Refining a minibinder against an HNH endonuclease

The surface that the binder covers on this HNH endonuclease from Eubacteriales is assembled from helices, a stretch of strand and several loops, and it mixes aromatic and aliphatic side chains with charged ones, notably arginines. The binder, a 71-residue miniprotein, meets it with two helices. The binding outcomes described here, like the structures, all come from computation and not from experiment.

Target sequence: MQYDPNKWPACWILELIAQDRLHEFYTSGLWLRARARALRNQHRECQRCKARGLIVTEGDRREDGSVVYLTVHHVNRVRERPDLALMEYTPGGKRNLEVLCDSCHWHEHHKAAAVKYPERW

Starting binder sequence: NSESEELLKELKQEYEFFRSALAKLIELIEKIIEKGEADDEEAELVEIIIDYIKSVLHPMSNIIKRLRKAQ

Structure prediction before any mutation:
């Protein structure tokens, strides 16, 4: 396996998963601080839109009246890689916490497989 | 219909995260009030939780708009 399940934070998160309490990770101070750092480091801008030359940030209003919000997307799913859950970058240097607008976040979750239980935040 | 069911599922999920974050904020503020002061870590965490709550409110608003269109 690619990580030690007995090493923190994996051991903590795996216990939450086993008890159907993963929501506690997403409202934990550790996650919320990591989320805040990712938002700050990525300038509160959707990174996929930025790669296309567009600046999209929270509060922007769309033509249909909806308001843009930002999420912090786990490139490596928390359930599969709990060891990476708090890391903005993997040890190999790839981004793991990616700031996305709601539109890009939706497309990411729907392009890979049928939508079942998308992870948010 | 299937679209409305999916939207209600999403709304419930956002609502649960909102409730959890709000409860945490209330508890933190009550502790600050009881001791009469906030240290730097507490002040930072208050701002972080408030920012998170704002980000959850947007998707709930958008979901409600979509539910109304699906009716």
């Amino acid at each position: 396996m690619q990580y030690d399940p007995n090493k923190w934070p994996a051991c903590w998160i795996l216990e939450l998963i086993a008890q159907d309490r993963l929501h506690e990770f997403y409202t934990s101070g550790l996650w919320l601080r990591a989320r805040a750092r990712a938002l700050r480091n990525q300038h509160r801008e959707c990174q996929r839109c930025k790669a296309r030359g567009l600046i999209v940030t929270e509060g922007d209003r769309r033509e249909d009246g909806s308001v843009v919000y930002l999420t912090v997307h786990h490139v490596n799913r928390v359930r599969e890689r709990p060891d990476l859950a708090l890391m903005e970058y993997t040890p190999g240097g790839k981004r793991n916490l990616e700031v996305l607008c709601d539109s890009c976040h939706w497309h990411e979750h729907h392009k890979a497989a049928a939508v079942k239980y998308p992870e948010r935040w | 219909n299937s679209e409305s069911e999916e939207l209600l599922k999403e709304l419930k999920q956002e609502y649960e995260f909102f409730r959890s974050a709000l409860a945490k904020l209330i508890e933190l503020i009550e502790k600050i009030i009881e001791k009469g002061e906030a240290d730097d870590e507490e002040a930072e965490l208050v701002e972080i939780i408030i920012d998170y709550i704002k980000s959850v409110l947007h998707p709930m608003s958008n979901i409600i708009k979509r539910l109304r269109k699906a009716q």

Each round mutates the best design so far, called the reference, and compares the variant with it. Mutated residues always belong to the binder, and the residues they contact belong to the target.

Round 1 changes phenylalanine 17 to tryptophan and asparagine 62 to isoleucine. Phe17, in the first helix, rests against the target's His23, Tyr26 and Trp121, while Asn62, in the second, lies against Ser66 and hydrogen-bonds to the backbone of Val67. Predicted affinity falls sharply, and no reliable complex emerges. The larger ring may not fit, and isoleucine cannot make that hydrogen bond, but the two effects cannot be separated.

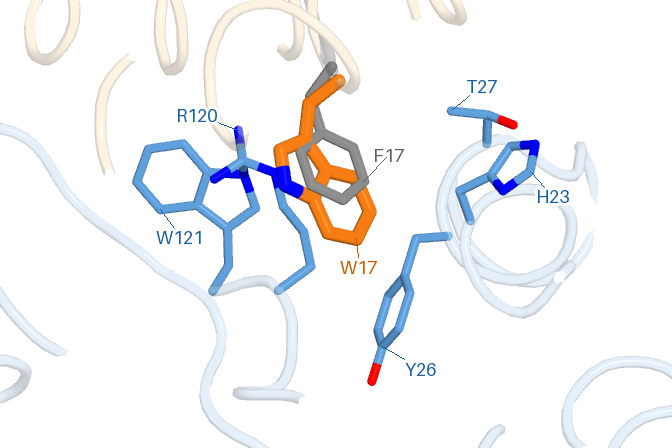
Phenylalanine 17 to tryptophan near His23, Tyr26 and Trp121, with the old side chain gray, the new one orange and target residues blue. The close-ups each come from a single predicted structure, whose polar contacts are dashed; the discussion ignores those that don't recur across predictions.

Round 2 changes aspartate 51 to glutamine. This second-helix aspartate forms a salt bridge with the target's Arg44 but also sits near the like-charged Glu58. The variant is a poorer predicted binder, and its placement on the target is uncertain. The salt bridge is probably worth more than relief from the repulsion.

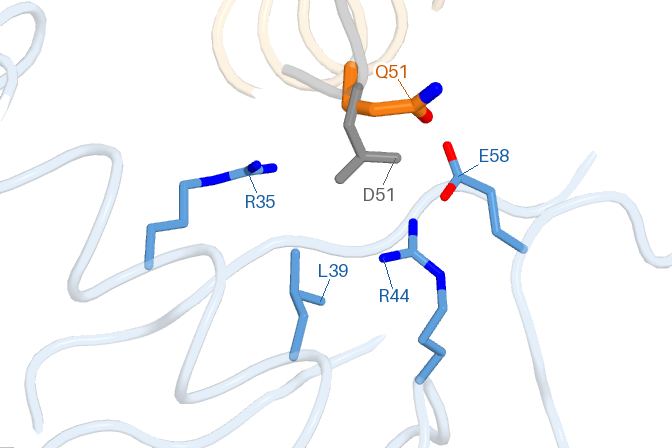
Aspartate 51 to glutamine, with the target's Arg35, Arg44 and Glu58.

Round 3 changes tyrosine 52 to alanine, removing a second-helix ring that lies against the target's Leu32, Arg35 and Trp121. Predicted affinity rises greatly, and the variant becomes the reference. Ala52 only grazes Leu32 and Arg35, but the binder's Glu14 now meets and hydrogen-bonds to Trp121, and its Phe17 reaches Thr27. The tyrosine may have been propping the surfaces apart, so that removing it lets the first helix settle.

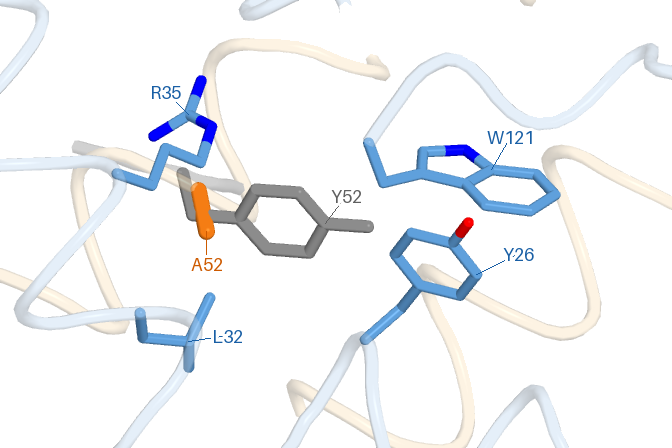
Tyrosine 52 to alanine, with the target's Leu32, Arg35 and Trp121.

Round 4 changes proline 59 to glutamate, where the second helix leans on the target's Tyr69. Predicted affinity falls. Glu59 hydrogen-bonds to Tyr69 and reaches Arg120, but contacts shift elsewhere: the binder's Ser55 trades its bond with Arg35 for one with the Leu70 backbone, and its Gln13 leaves Trp121. In this setting the rearrangement seems to cost more than it returns.

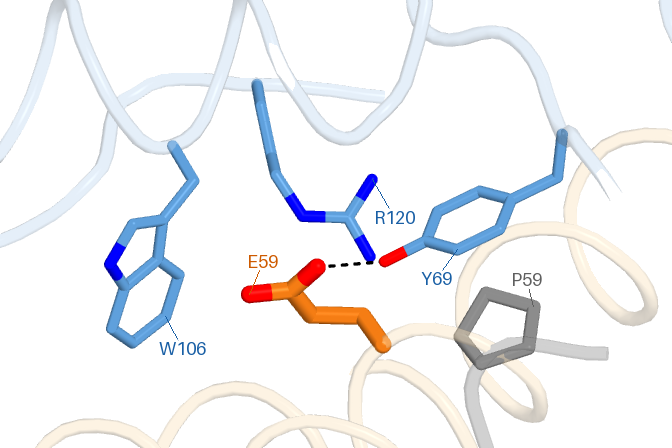
Proline 59 to glutamate, with the target's Tyr69 and Arg120.

Round 5 changes phenylalanine 17 to leucine. In the reference, the ring nestles among the target's Tyr26, Thr27 and Trp121. The result is a much poorer predicted binder with no dependable docking. Leucine is still hydrophobic, so the site probably needs the size or flat face of the ring as well.

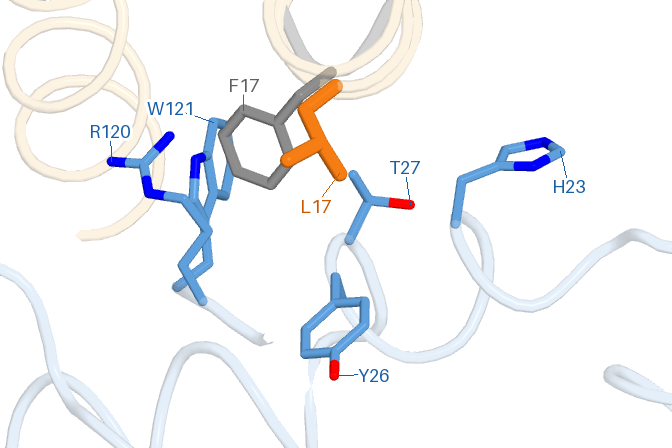
Phenylalanine 17 to leucine, with the target's Tyr26, Thr27 and Trp121.

Round 6 changes phenylalanine 17 to isoleucine, at the same contact with Tyr26, Thr27 and Trp121. Predicted affinity falls steeply, and the binding position is again unresolved. A differently branched chain evidently stands in for the aromatic ring no better than leucine does.

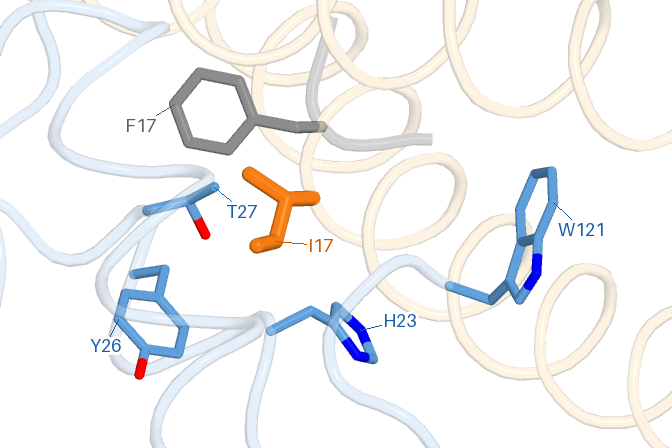
Phenylalanine 17 to isoleucine, with the target's Tyr26, Thr27 and Trp121.

Round 7 changes glutamate 41 to glutamine and glutamate 44 to leucine in the second helix. Glu41 forms a salt bridge with the target's Arg33, which Glu44 just brushes. This variant is a far poorer predicted binder and cannot be placed with confidence. Removing both negative charges beside the arginine is a plausible cause, though neither mutation is tested alone.

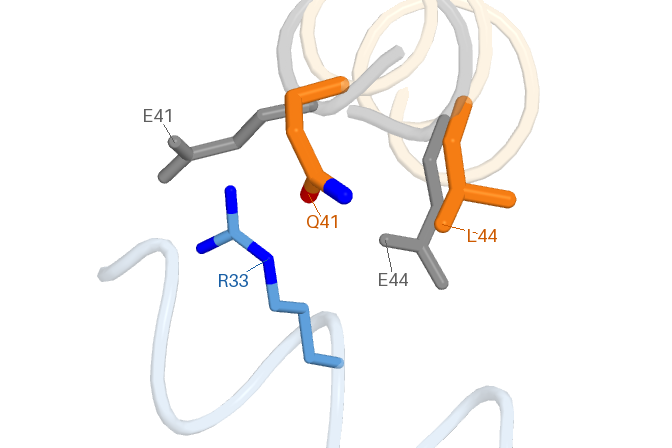
Glutamate 41 to glutamine and glutamate 44 to leucine, with the target's Arg33.

Round 8 changes alanine 21 to leucine. The small first-helix side chain hardly reaches the target's Thr27. Predicted affinity rises, and the mutation joins Ala52 in the reference. Leu21 sits against both Thr27 and Leu32, probably filling a nonpolar gap that alanine left open. Farther along the helix, the binder's Glu10 and Gln13 pick up Tyr117.

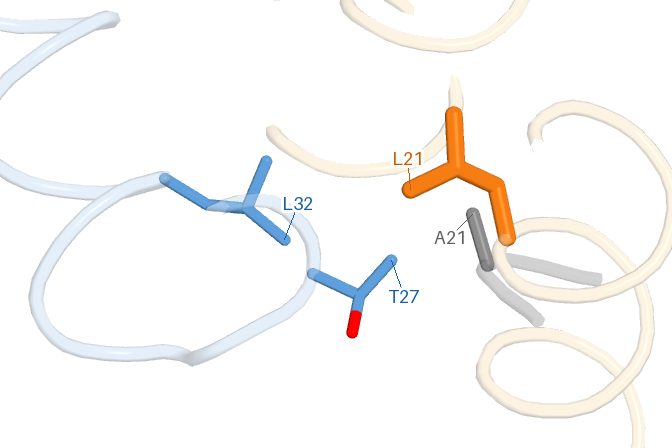
Alanine 21 to leucine, with the target's Thr27 and Leu32.

Round 9 changes lysine 24 to phenylalanine. The lysine, one helical turn beyond Leu21, lies along the target's Thr27 and hydrogen-bonds to its backbone. Predicted affinity is essentially unchanged, so the reference stands. The ring settles on Gly29 and Leu32, and the new nonpolar contact may roughly repay the lost hydrogen bond.

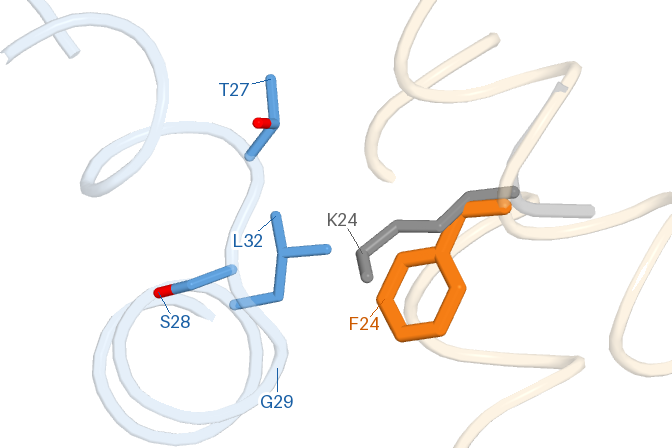
Lysine 24 to phenylalanine, with the target's Thr27, Gly29 and Leu32.

Round 10 changes glutamate 10 to isoleucine and valine 56 to methionine. Glu10 rests on and hydrogen-bonds to the target's Tyr117, while Val56 skims Arg120 and Trp121. The pair makes a poorer predicted binder. Ile10 finds no lasting partner and Met56 only grazes Arg120, so a polar contact appears to be surrendered for nothing, although either mutation could be responsible.

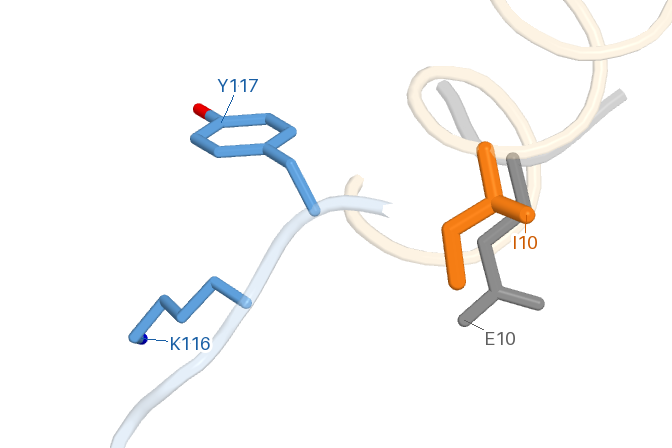
Glutamate 10 to isoleucine, with the target's Lys116 and Tyr117.

Round 11 changes isoleucine 48 to glutamine and lysine 54 to glutamate, both in the second helix. Ile48 fits against the target's Leu32, Arg33 and Ala36, and Lys54 is just within reach of its Glu58. Predicted affinity falls a long way. Both new residues keep the same neighbors, which suggests a problem of chemistry: a polar amide now covers a largely nonpolar patch, and one acid approaches another. Their shares of the loss are unknown.

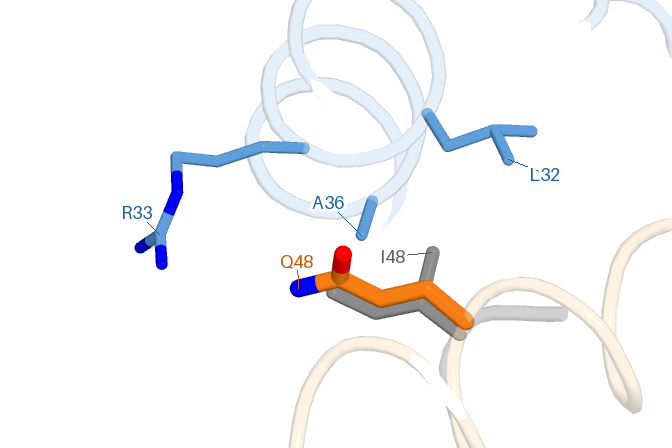
Isoleucine 48 to glutamine, with the target's Leu32, Arg33 and Ala36.

Round 12 changes histidine 58 to methionine. The binder's histidine lies against the target's Glu58, Val67 and Tyr69. Predicted affinity falls. Methionine keeps Val67 and Tyr69 but loses the glutamate, and the binder's Glu10 and Gln13 slip off Tyr117. With these neighboring residues, the polar ring may be the better match for a partly charged site.

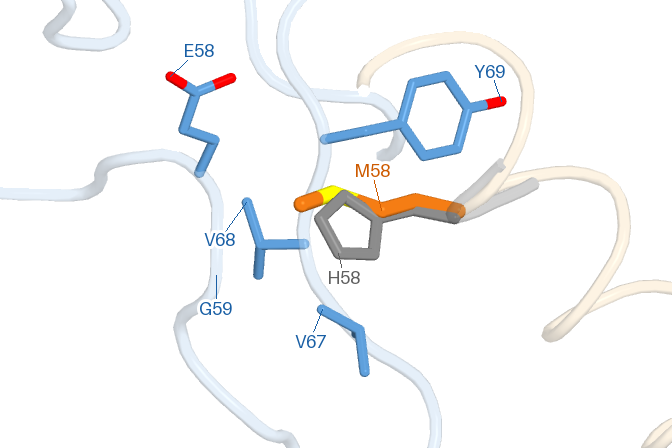
Histidine 58 to methionine, with the target's Glu58, Val67 and Tyr69.

Round 13 changes glutamate 6 to asparagine, early in the first helix, where the acid makes glancing contact with the target's Lys116. The variant is a poorer predicted binder. Asn6 has no steady partner, and the binder's Glu10 no longer rests on Tyr117. Such small changes explain little, though weaker charge attraction or asparagine's low helix propensity could contribute.

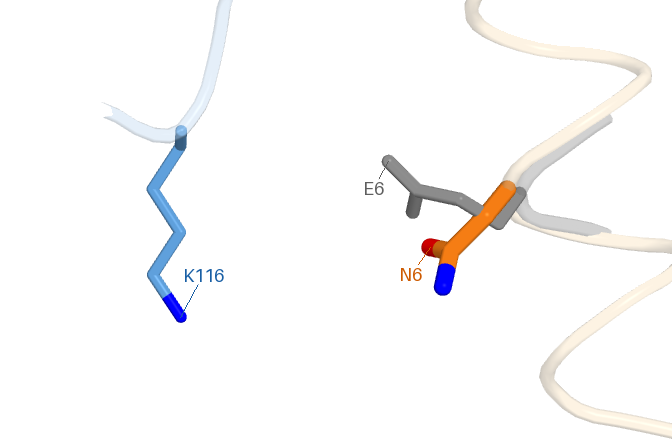
Glutamate 6 to asparagine, with the target's Lys116.

Round 14 changes phenylalanine 17 to tryptophan, aspartate 51 to glutamate, serine 55 to tyrosine and histidine 58 to lysine. Phe17 contacts the target's Tyr26, Thr27 and Trp121, and Asp51 forms salt bridges with Arg35 and Arg44. Ser55 hydrogen-bonds to Arg35 and, through its backbone, to Arg120, while His58 meets Glu58, Val67 and Tyr69. Predicted affinity falls drastically, leaving no credible arrangement of the two proteins. Larger side chains may crowd the interface, but no single mutation can be blamed.

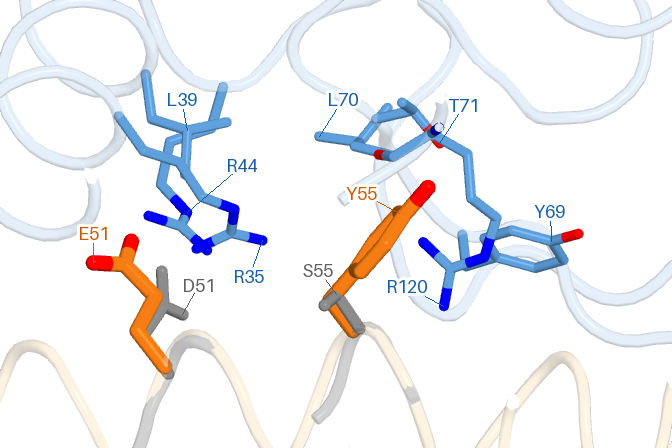
Serine 55 to tyrosine and aspartate 51 to glutamate, overlaid on the reference's pose near the target's Arg35, Arg44 and Leu70.

Round 15 changes glutamine 13 to asparagine, histidine 58 to methionine, proline 59 to glutamate and asparagine 62 to threonine. Gln13 touches the target's Tyr117 and Trp121; His58 touches Glu58, Val67 and Tyr69; Pro59 leans on Tyr69; and Asn62 meets Ser66 and the Val67 backbone. Together the mutations give a better predicted binder, and all four enter the reference.

Asn13 only brushes Trp121, and Met58 covers Val67 and Tyr69. Glu59 and Thr62 both hydrogen-bond to Tyr69, Glu59 adds a salt bridge with Arg120, and the binder's Arg66 reaches Trp106. Met58 and Glu59 each lowered predicted affinity when tried alone, so their value seems to depend on context, perhaps on this new network around Tyr69.

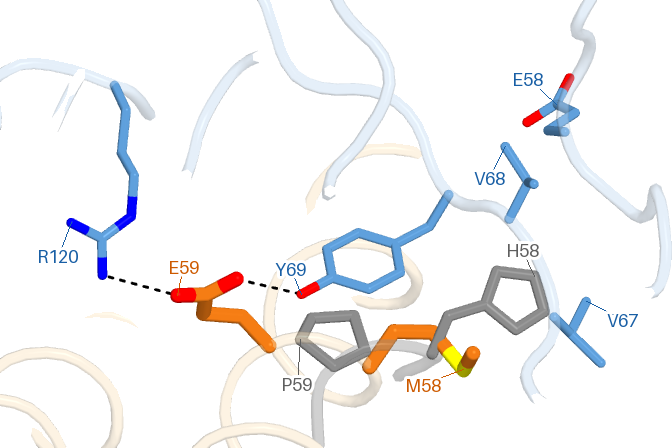
Histidine 58 to methionine and proline 59 to glutamate, with the target's Val67, Tyr69 and Arg120.

Round 16 changes glutamate 44 to aspartate, shortening a side chain that now forms a salt bridge with the target's Arg33. Predicted affinity holds about level, and the mutation is not kept. Asp44 scarcely reaches the arginine, so this particular bridge seems dispensable, at least while the negative charge stays nearby.

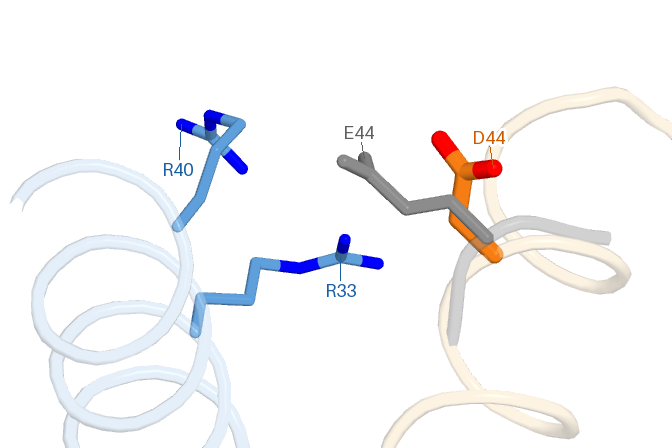
Glutamate 44 to aspartate, with the target's Arg33 and Arg40.

Round 17 changes leucine 45 to methionine and arginine 66 to histidine, both in the second helix. Leu45 lies against the target's Arg33, and Arg66 against Trp106. Predicted affinity rises, and both are carried into the reference. Met45 extends to Leu32 while keeping Arg33, and His66 stays on Trp106. The binder's Leu7 also gains Trp106, and its Glu16 meets Trp121 as Phe17 shifts from that residue to Arg120. Fuller coverage of nonpolar surface may explain the gain, which belongs to the pair.

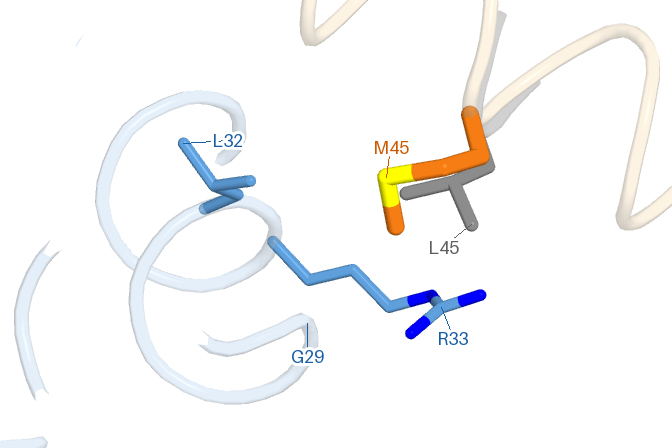
Leucine 45 to methionine, with the target's Leu32 and Arg33.

Round 18 changes leucine 7 to isoleucine, where the first helix touches the target's Trp106. Predicted affinity stays much the same, and the reference is retained. Ile7 makes no persistent contact, which suggests that this peripheral interaction contributes little.

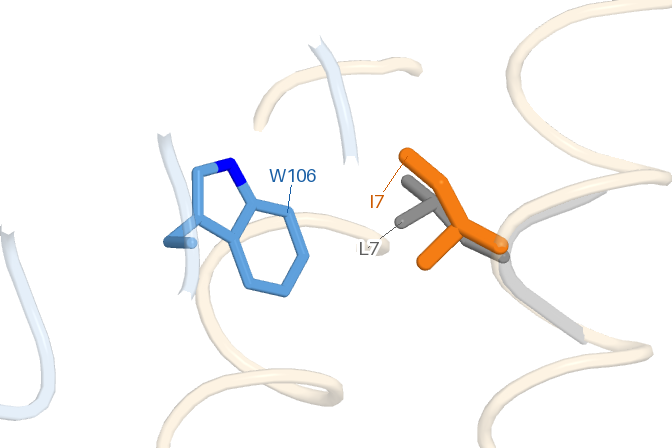
Leucine 7 to isoleucine, with the target's Trp106.

Round 19 changes glutamate 16 to arginine, phenylalanine 17 to methionine, leucine 21 to aspartate and methionine 58 to glutamate. Glu16 rests on the target's Trp121; Phe17 on Tyr26, Thr27 and Arg120; Leu21 on Thr27 and Leu32; and Met58 on Tyr69. The outcome is a much poorer predicted binder without a trustworthy bound structure. Losing the ring and putting charges at nonpolar contacts are both likely costs, but they are not tested separately here.

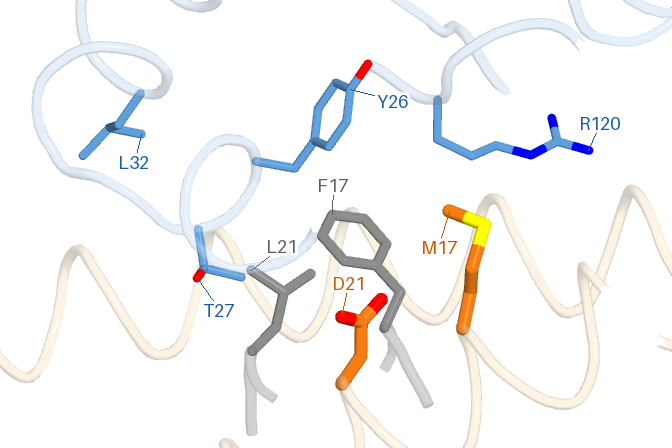
Phenylalanine 17 to methionine and leucine 21 to aspartate, with the target's Tyr26, Thr27, Leu32 and Arg120.

The best design overall is the reference from round 17, a far better predicted binder than the start, with a confidently modelled interface. It carries Asn13, Leu21, Met45, Ala52, Met58, Glu59, Thr62 and His66.

Final binder sequence: NSESEELLKELKNEYEFFRSLLAKLIELIEKIIEKGEADDEEAEMVEIIIDAIKSVLMEMSTIIKHLRKAQ

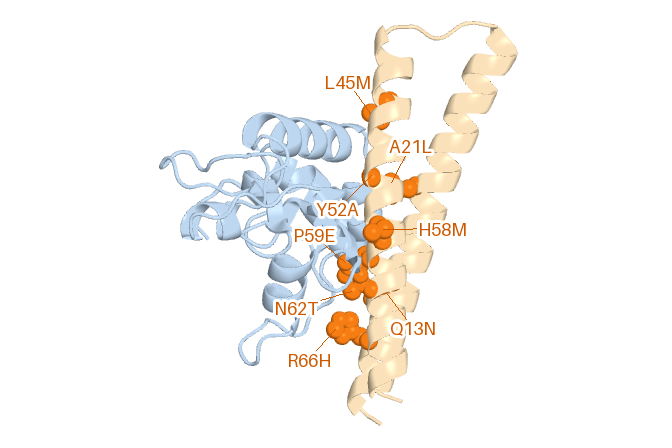
The final complex, with the target pale blue, the binder pale orange and the side chains that differ from the start as orange spheres.

For this target, the predictions favor a close nonpolar fit over Tyr26, Thr27 and Leu32. The binder supplies it with phenylalanine at 17, which no tested replacement matches, leucine at 21, and a small residue at 52 where tyrosine seems too bulky. Isoleucine at 48 and methionine at 45 continue the patch toward the target's Arg33, though the evidence for each comes from paired mutations.

Around that core, the predictions favor acids facing the target's arginines: Asp51 toward Arg35 and Arg44, Glu14 toward Arg120, and negative charge near Arg33. The target's Tyr69 suits the binder's Met58, Glu59 and Thr62 as a group, introduced together with Asn13, and its Trp106 is covered by Thr62, Ile63 and His66. Binder positions 7, 24 and 44 tolerate the single substitutions tried. The changes to avoid are replacing the ring at 17, restoring bulk at 52, neutralizing Asp51 and, less certainly, stripping the acids at 41 and 44 together or placing polar side chains at 21 and 48.